Interviewer: What is the starting point?

Designer: A 70-residue minibinder, modelled against a DUF3088 family protein; the target sequence shown may be one domain of it.

Target sequence: MSDAVRADLFLLKPGFGDPAFPDDVFFDRYSALLEGVLVAFPKLASAIQVHHVDFERPRREVIRLAGENCQTLPRLVLPPGLGSHHATDEFEGRRSVAGATSIVAVLVELYDIPPPHP

Starting binder sequence: NEEEENPEIFKNKQFKMYEALFLLKYKLQQKGITAKEELKKRGKPIMKYFSSKKELEKAIENLSEILKSQ

Interviewer: How does it sit?

Designer: The binder's helix 2 lies along the target's helical surface. There, binder Tyr18 rests against target Gly36, Val37, Ala40 and Phe41, while binder Phe22 meets Pro14, Ala32 and Glu35. Near the binder's front end, Glu2 forms salt bridges with target Arg57 and Arg59, and Glu5 hydrogen-bonds around Ala100 and Thr101. All of this, structures and outcomes alike, is computed from predicted complexes and how their interfaces score, not measured. This design is the first reference.

Interviewer: Step one is Tyr18→Val, in the middle of helix 2. Does it gain or lose affinity compared with the reference?

Designer: It is predicted to lose affinity, by a wide margin. Tyr18 covers Gly36, Val37, Ala40 and Phe41 on the target, and with valine the model no longer settles on a reliable placement. Valine is greasy but small and has no ring, so it probably covers too little of that surface. The reference stays.

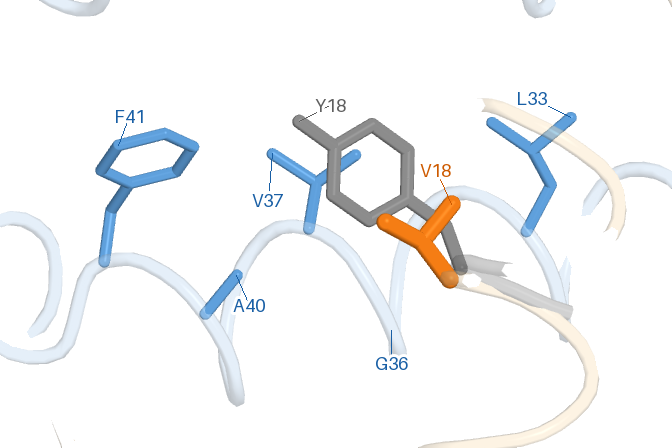
Tyr18→Val, with the old side chain gray, the new one orange, and target Leu33, Gly36, Val37, Ala40 and Phe41 blue. Only one of the repeated predictions is pictured each time, with dashes for its possible hydrogen bonds; the text goes by what most predictions agree on, which may be fewer bonds.

Interviewer: One turn along, Phe22→Met. Would that hurt how the binder sticks to the target?

Designer: Yes, it's predicted to hurt badly. Phe22 lies against the target's Pro14, Ala32 and Glu35, and the methionine version has no dependable pose. Methionine is also hydrophobic, so the likelier loss is the flat aromatic ring. The reference is unchanged.

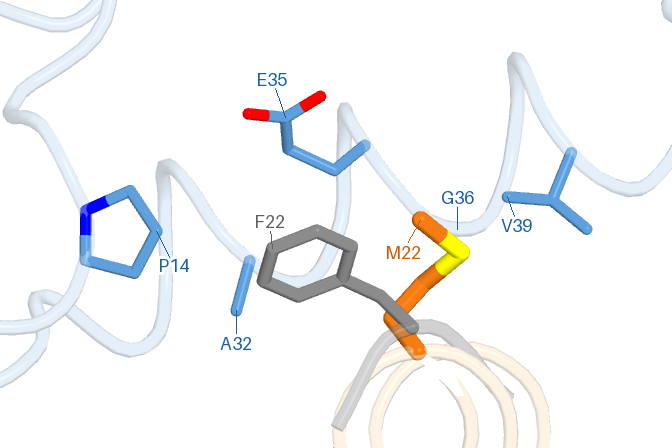
Phe22→Met laid onto the earlier design's pose, near target Pro14, Ala32, Glu35, Gly36 and Val39.

Interviewer: Next, a pair in helix 2: Phe15→Pro with Glu19→Asp. Does it damage the interface?

Designer: Yes, binding is expected to suffer heavily. Phe15 packs against target Leu33, Val104 and Pro116, and Glu19 pairs with Arg29; neither contact can be read with confidence afterwards. Proline disrupts helices, which is a plausible cause, but the shorter acid came along too, so the blame can't be divided. The reference holds.

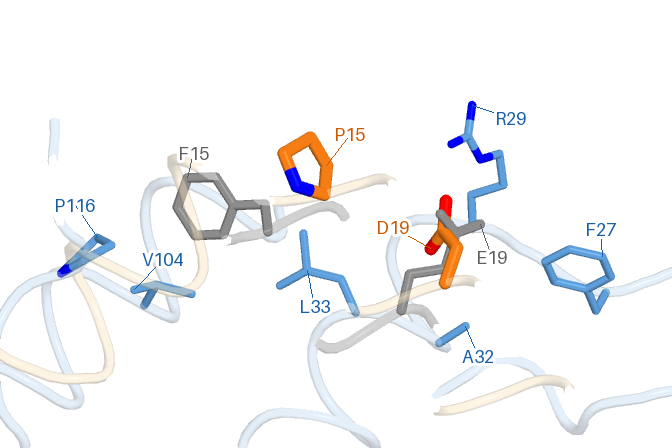
Phe15→Pro and Glu19→Asp laid onto the earlier pose, near target Phe27, Arg29, Ala32, Leu33, Val104 and Pro116.

Interviewer: Verdict on Gln14→Met, at the start of helix 2?

Designer: Strongly detrimental, by prediction. Gln14 hydrogen-bonds to the backbone of target His117. Methionine's side chain can't replace that bond, and the pose becomes unreliable. Losing one hydrogen bond hardly seems enough for so large a drop, so the contacts explain it only in part. We keep the reference.

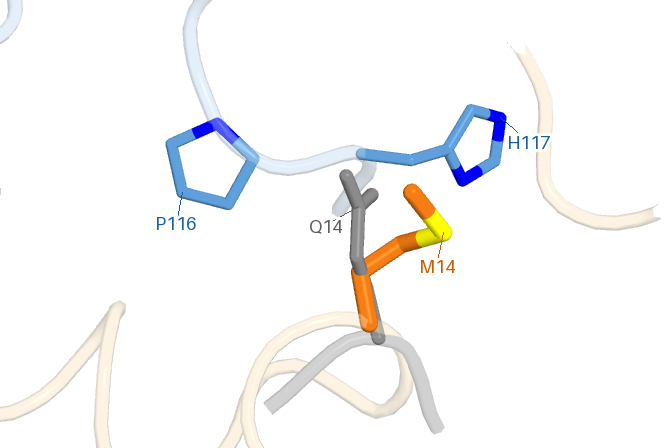
Gln14→Met laid onto the earlier pose, near target Pro116 and His117.

Interviewer: Back to position 18, with Tyr18→Phe and Leu28→Ala together. Does that strengthen the hold on the target?

Designer: Yes, the modelled binding gets stronger, a plain gain. Phe18 keeps all of Tyr18's contacts and adds target Leu33. Losing the hydroxyl probably suits this greasy patch. Leu28 had no steady target contact and Ala28 has none either, though its share can't be ruled out. Elsewhere, binder Lys25 gains a salt bridge with Glu35, while Gln14 loses its bond to His117. Both edits carry forward in the new reference.

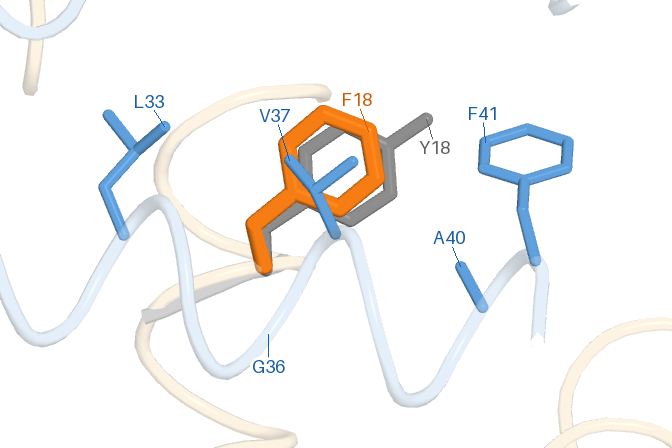
Tyr18→Phe, near target Leu33, Gly36, Val37, Ala40 and Phe41.

Interviewer: Then a triple: Glu5→Trp, Leu23→Asp and Ile66→Leu. Which binds more tightly, this variant or the reference?

Designer: The reference, by a large predicted margin. Glu5 hydrogen-bonds with target Ala100 and Thr101, Leu23 touches Phe27, and Ile66 touches Val39. The variant yields no trustworthy pose. Asp23 would set a charge against an aromatic ring, a likely penalty, but three edits moved at once. The reference remains.

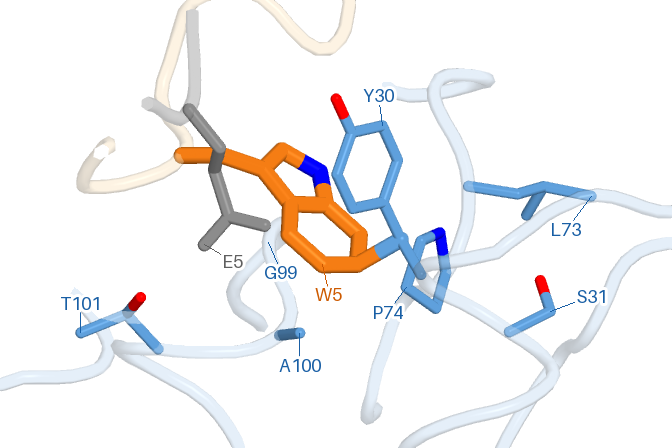
Glu5→Trp, near target Tyr30, Ser31, Leu73, Pro74, Gly99, Ala100 and Thr101.

Interviewer: Pro7→Asn, Tyr26→Glu and Leu63→Phe: gain or loss of affinity?

Designer: A large loss, according to the predictions. Pro7 only grazes target Tyr30, Tyr26 packs against Pro14, and Leu63 against Val39. With all three replaced, the placement is no longer credible. Trading Tyr26's ring for a charge beside a proline is a reasonable suspect, not a proven one. The reference stands.

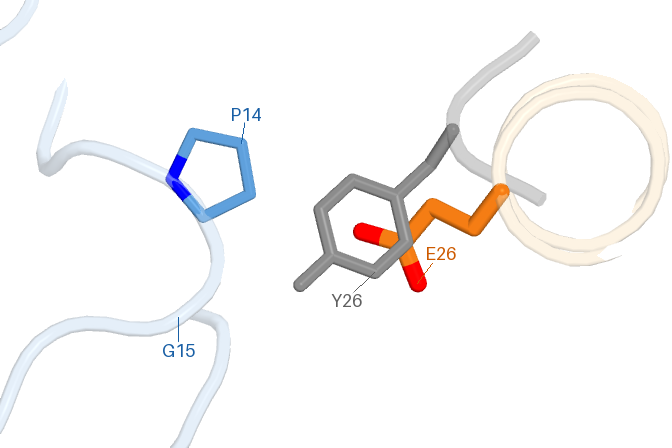
Tyr26→Glu laid onto the earlier pose, near target Pro14 and Gly15.

Interviewer: Would Asn1→Gln plus Tyr26→Arg hurt?

Designer: Yes, severely, in the model. Asn1 rests on target Tyr30 and Tyr26 on Pro14, and neither replacement is placed convincingly. Arginine, like glutamate in the previous step, brings charge where an aromatic ring sat, which may matter; the edit at position 1 clouds the reading. No change to the reference.

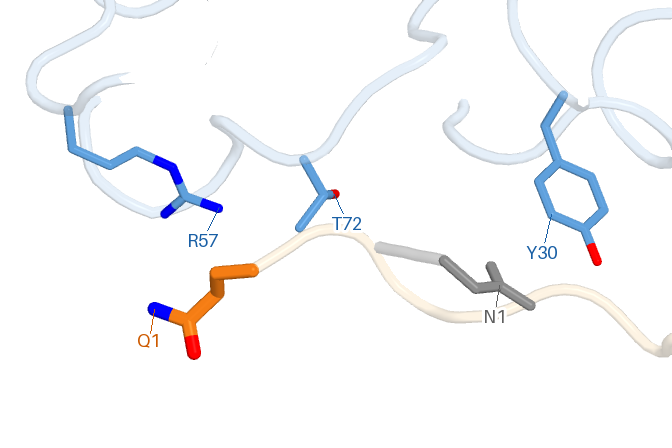
Asn1→Gln laid onto the earlier pose, near target Tyr30, Arg57 and Thr72.

Interviewer: Phe10→Arg, Phe15→Leu and Glu19→Lys. Does this set damage the interface?

Designer: Yes, binding likely suffers greatly. Phe10 packs on target Arg29, Tyr30 and Leu33, Phe15 on Leu33 and Pro116, and Glu19 forms a salt bridge with Arg29. Two new positive charges near Arg29 should repel it, the simplest explanation for the lost pose, though Leu15 may contribute. The reference survives.

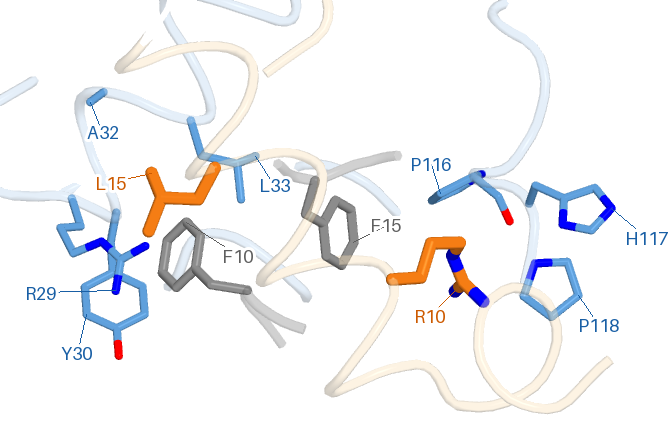
Phe10→Arg and Phe15→Leu laid onto the earlier pose, near target Arg29, Tyr30, Ala32, Leu33, Pro116, His117 and Pro118.

Interviewer: Verdict on Gln14→Ser, Phe18→Tyr and Asn62→Arg?

Designer: Detrimental in the predictions, plainly but not drastically. Ser14 still touches target Pro116 and hydrogen-bonds to His117's backbone. Tyr18 repeats Phe18's contacts. Arg62 keeps its bond to Ala40's backbone but loses the one to Val39, and the Lys25–Glu35 salt bridge disappears. Those losses fit the result, without showing which edit is responsible. The reference is kept.

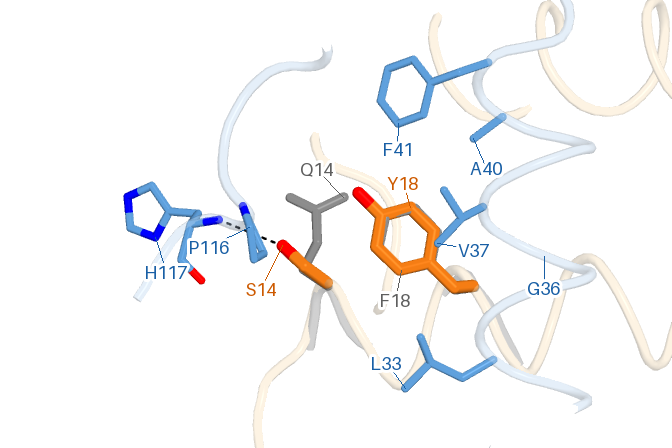
Phe18→Tyr and Gln14→Ser, near target Leu33, Gly36, Val37, Ala40, Phe41, Pro116 and His117.

Interviewer: Does Glu2→Asp with Phe18→Pro strengthen the binder's hold?

Designer: No, the hold is predicted to become much weaker. Glu2 pairs with target Arg59 and bonds to Leu73's backbone; Phe18 fills the patch from Leu33 to Phe41. Neither new residue has a firm position. Proline within helix 2 is the likelier culprit, since aspartate at least keeps the charge. The reference stays put.

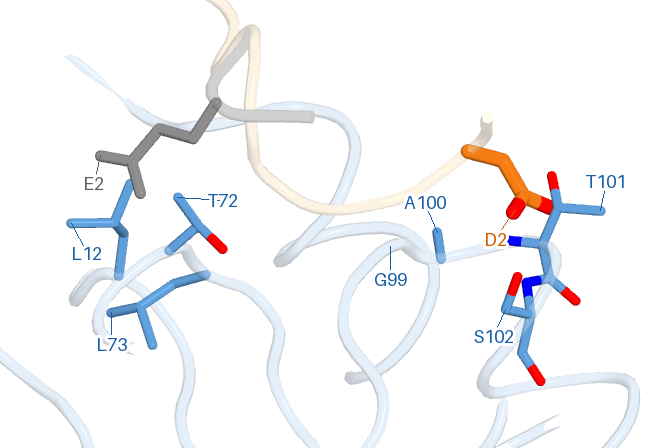
Glu2→Asp laid onto the earlier pose, near target Leu12, Thr72, Leu73, Gly99, Ala100, Thr101 and Ser102.

Interviewer: Compare Glu2→Arg, Asn6→Arg and Phe22→Val with the reference: which binds more tightly?

Designer: The reference, with a large computed advantage. Arg2 would face target Arg57 and Arg59 with like charge, and Val22 is a small stand-in for a ring that touches Pro14, Phe27, Ala32 and Glu35. Asn6 scarcely meets Tyr30. Either of the first two could plausibly undo the pose. The reference carries on.

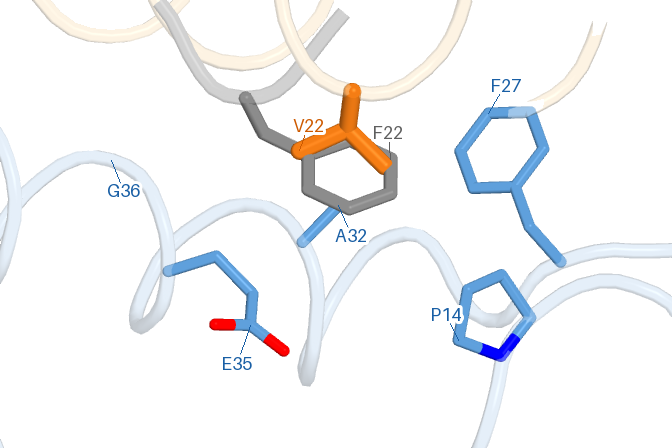
Phe22→Val, near target Pro14, Phe27, Ala32, Glu35 and Gly36.

Interviewer: Phe18→Met and Glu19→Lys, neighbors in helix 2. Gain or loss?

Designer: A heavy loss of predicted affinity. Met18 gives up the ring that covers target Leu33, Gly36, Val37, Ala40 and Phe41, and Lys19 swaps attraction to Arg29 for repulsion. Both probably hurt, but they can't be separated here. The reference is retained.

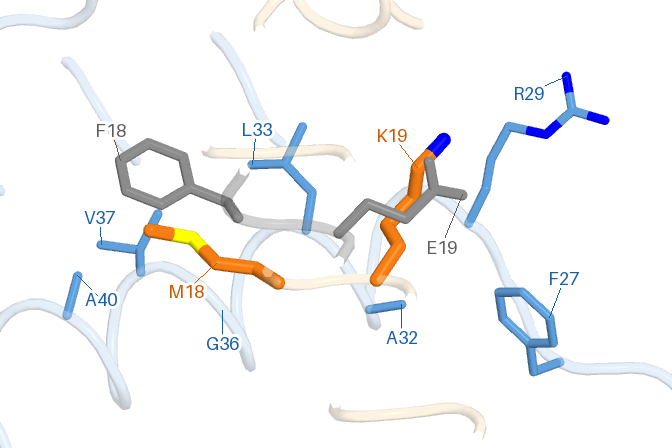
Phe18→Met and Glu19→Lys, near target Phe27, Arg29, Ala32, Leu33, Gly36, Val37 and Ala40.

Interviewer: Would Phe10→Ala, Gln14→Tyr and Glu19→Asn hurt?

Designer: Yes, a great deal, by prediction. Ala10 is too small to replace Phe10's contacts with target Arg29, Tyr30 and Leu33, and Asn19 has no charge to pair with Arg29. Tyr14 would sit by Pro116. The pose falls apart, and the combined loss of bulk and charge is a fair guess at why. Same reference.

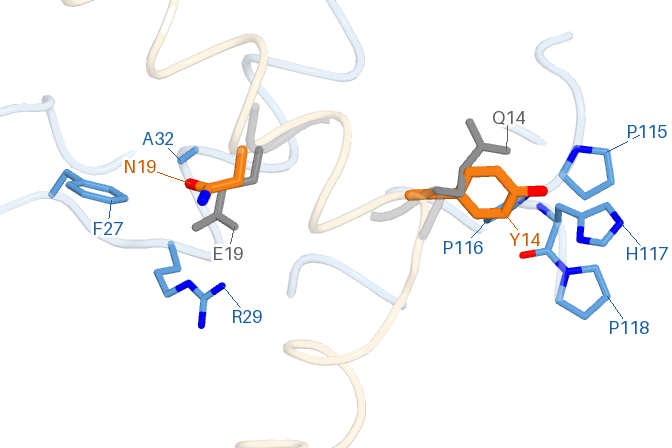
Gln14→Tyr and Glu19→Asn laid onto the earlier pose, near target Phe27, Arg29, Ala32, Pro115, Pro116, His117 and Pro118.

Interviewer: Asn1→Asp, Glu5→Thr and Phe22→Val: is the interface damaged?

Designer: Yes, the model expects serious damage. Glu5's hydrogen bonds to target Ala100 and Thr101 and Phe22's broad packing are both at stake, while Asn1 touches only Tyr30. Threonine is shorter than glutamate and uncharged, so it may not reach the same partners. The three effects remain tangled. The reference persists.

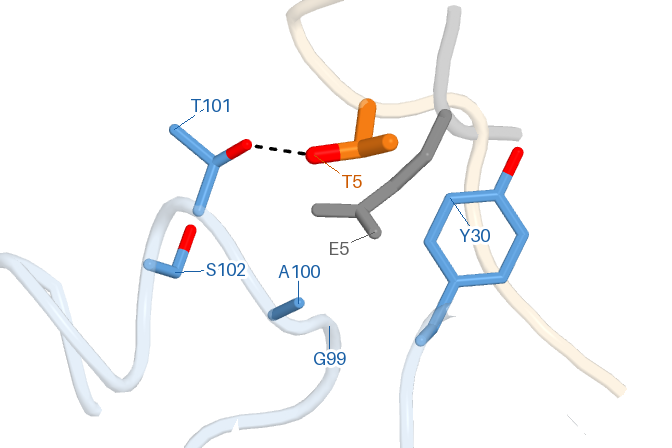
Glu5→Thr, near target Tyr30, Gly99, Ala100, Thr101 and Ser102.

Interviewer: Verdict on Asn1→Gln with Pro7→Glu, both at the front end?

Designer: Strongly detrimental, as predicted. Yet Asn1 only packs on target Tyr30, and Pro7 hardly reaches it. Those modest contacts don't explain why confidence in the pose vanishes. The reference is as before.

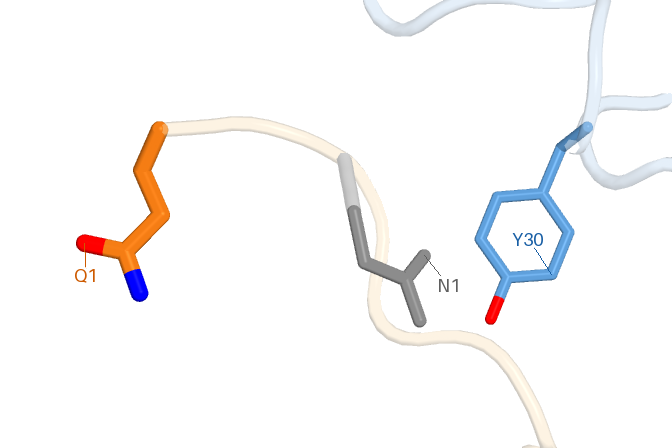
Asn1→Gln laid onto the earlier pose, near target Tyr30.

Interviewer: Now Gln14→Ser by itself. Does it strengthen the hold?

Designer: Yes, predicted binding is plainly stronger. Gln14 in the reference only packs on target Pro116; Ser14 keeps that and hydrogen-bonds to His117's backbone. A small polar side chain seems to suit this spot. Binder Glu2 also regains its salt bridge with Arg57. Ser14 joins Phe18 and Ala28 in the new reference.

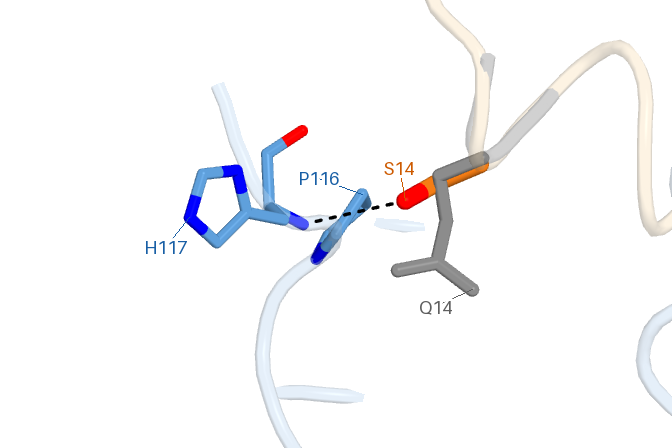
Gln14→Ser, near target Pro116 and His117.

Interviewer: Phe10→Gly, Phe15→Leu and Tyr26→Met against that reference: which binds more tightly?

Designer: The reference, and the predicted gap is large. Three aromatic rings go at once, from contacts with target Arg29, Tyr30 and Leu33, with Leu33 and Pro116, and with Pro14. Lost aromatic surface is the natural inference, and glycine may also loosen helix 1. The reference continues.

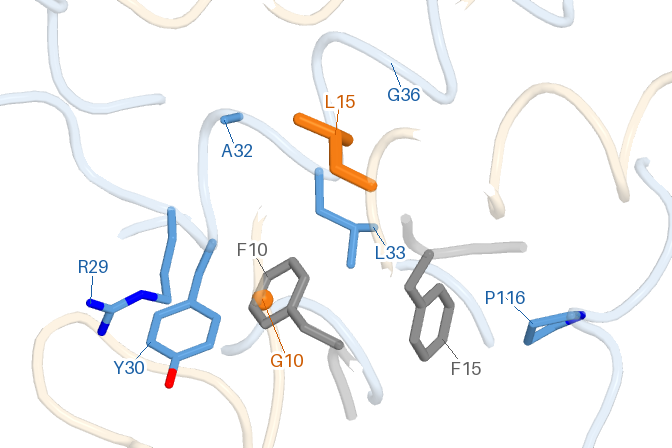
Phe15→Leu and Phe10→Gly, near target Arg29, Tyr30, Ala32, Leu33, Gly36 and Pro116.

Interviewer: Last, Ala35→Ser, Arg42→Asn and Glu65→Lys. Gain or loss of affinity?

Designer: A large predicted gain. None of the three positions has a steady target contact before or after, and binder Phe22 even loses its touch on Phe27. The contacts therefore don't explain the improvement, and no single edit can claim it. All three are carried forward.

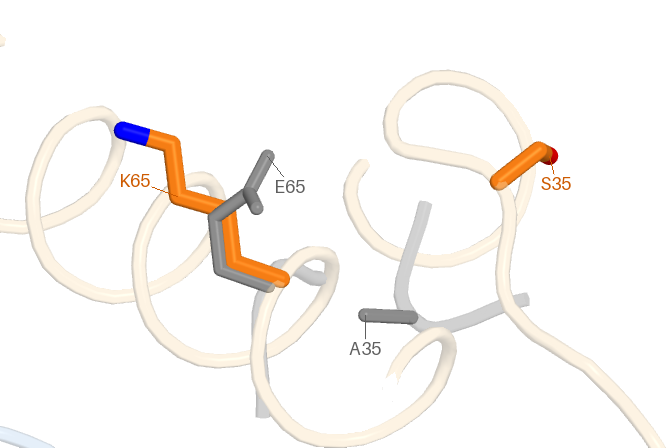
Ala35→Ser and Glu65→Lys, with the old binder laid onto the new pose; no target residue is close enough to be drawn.

Interviewer: So which design ends up best?

Designer: This last one, with Ser14, Phe18, Ala28, Ser35, Asn42 and Lys65. It is predicted to be far better than the start, with a confidently modelled interface.

Final binder sequence: NEEEENPEIFKNKSFKMFEALFLLKYKAQQKGITSKEELKKNGKPIMKYFSSKKELEKAIENLSKILKSQ

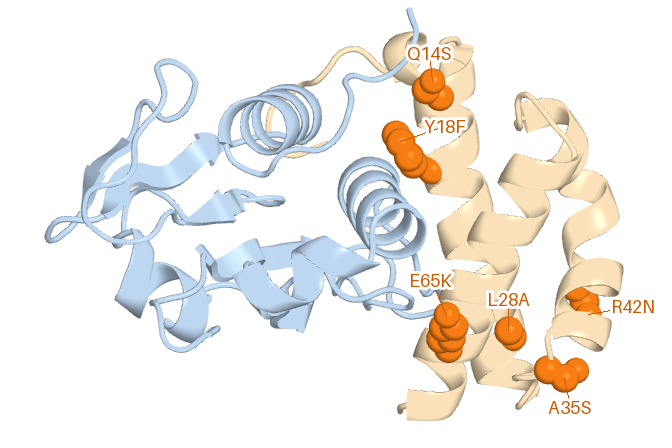
The whole final complex, target pale blue and binder pale orange, with side chains that differ from the start as orange spheres.

Interviewer: What does this target want from a binder?

Designer: The predictions favor an aromatic stripe on helix 2. Position 18 wants a ring, with phenylalanine probably better than tyrosine; valine fails alone, and methionine and proline fail in company. Position 22 wants phenylalanine: methionine fails alone, valine only in combinations. Phenylalanine at 10 and 15 and tyrosine at 26 also look worth keeping, though their replacements were always tested alongside other edits.

Position 14 favors small, polar serine by target His117; methionine there does badly. Acids suit positions 2 and 19, facing target arginines, and Glu5 suits the hydrogen-bonding site at Ala100 and Thr101, again with the doubt that comes from grouped edits. Avoid proline inside helix 2, positive charge facing Arg29, Arg57 or Arg59, and shrinking the aromatic residues. Leave Asn1 alone too, though the reason is unclear. And don't ignore positions away from the interface: the last step suggests they can matter, even when contacts can't say why.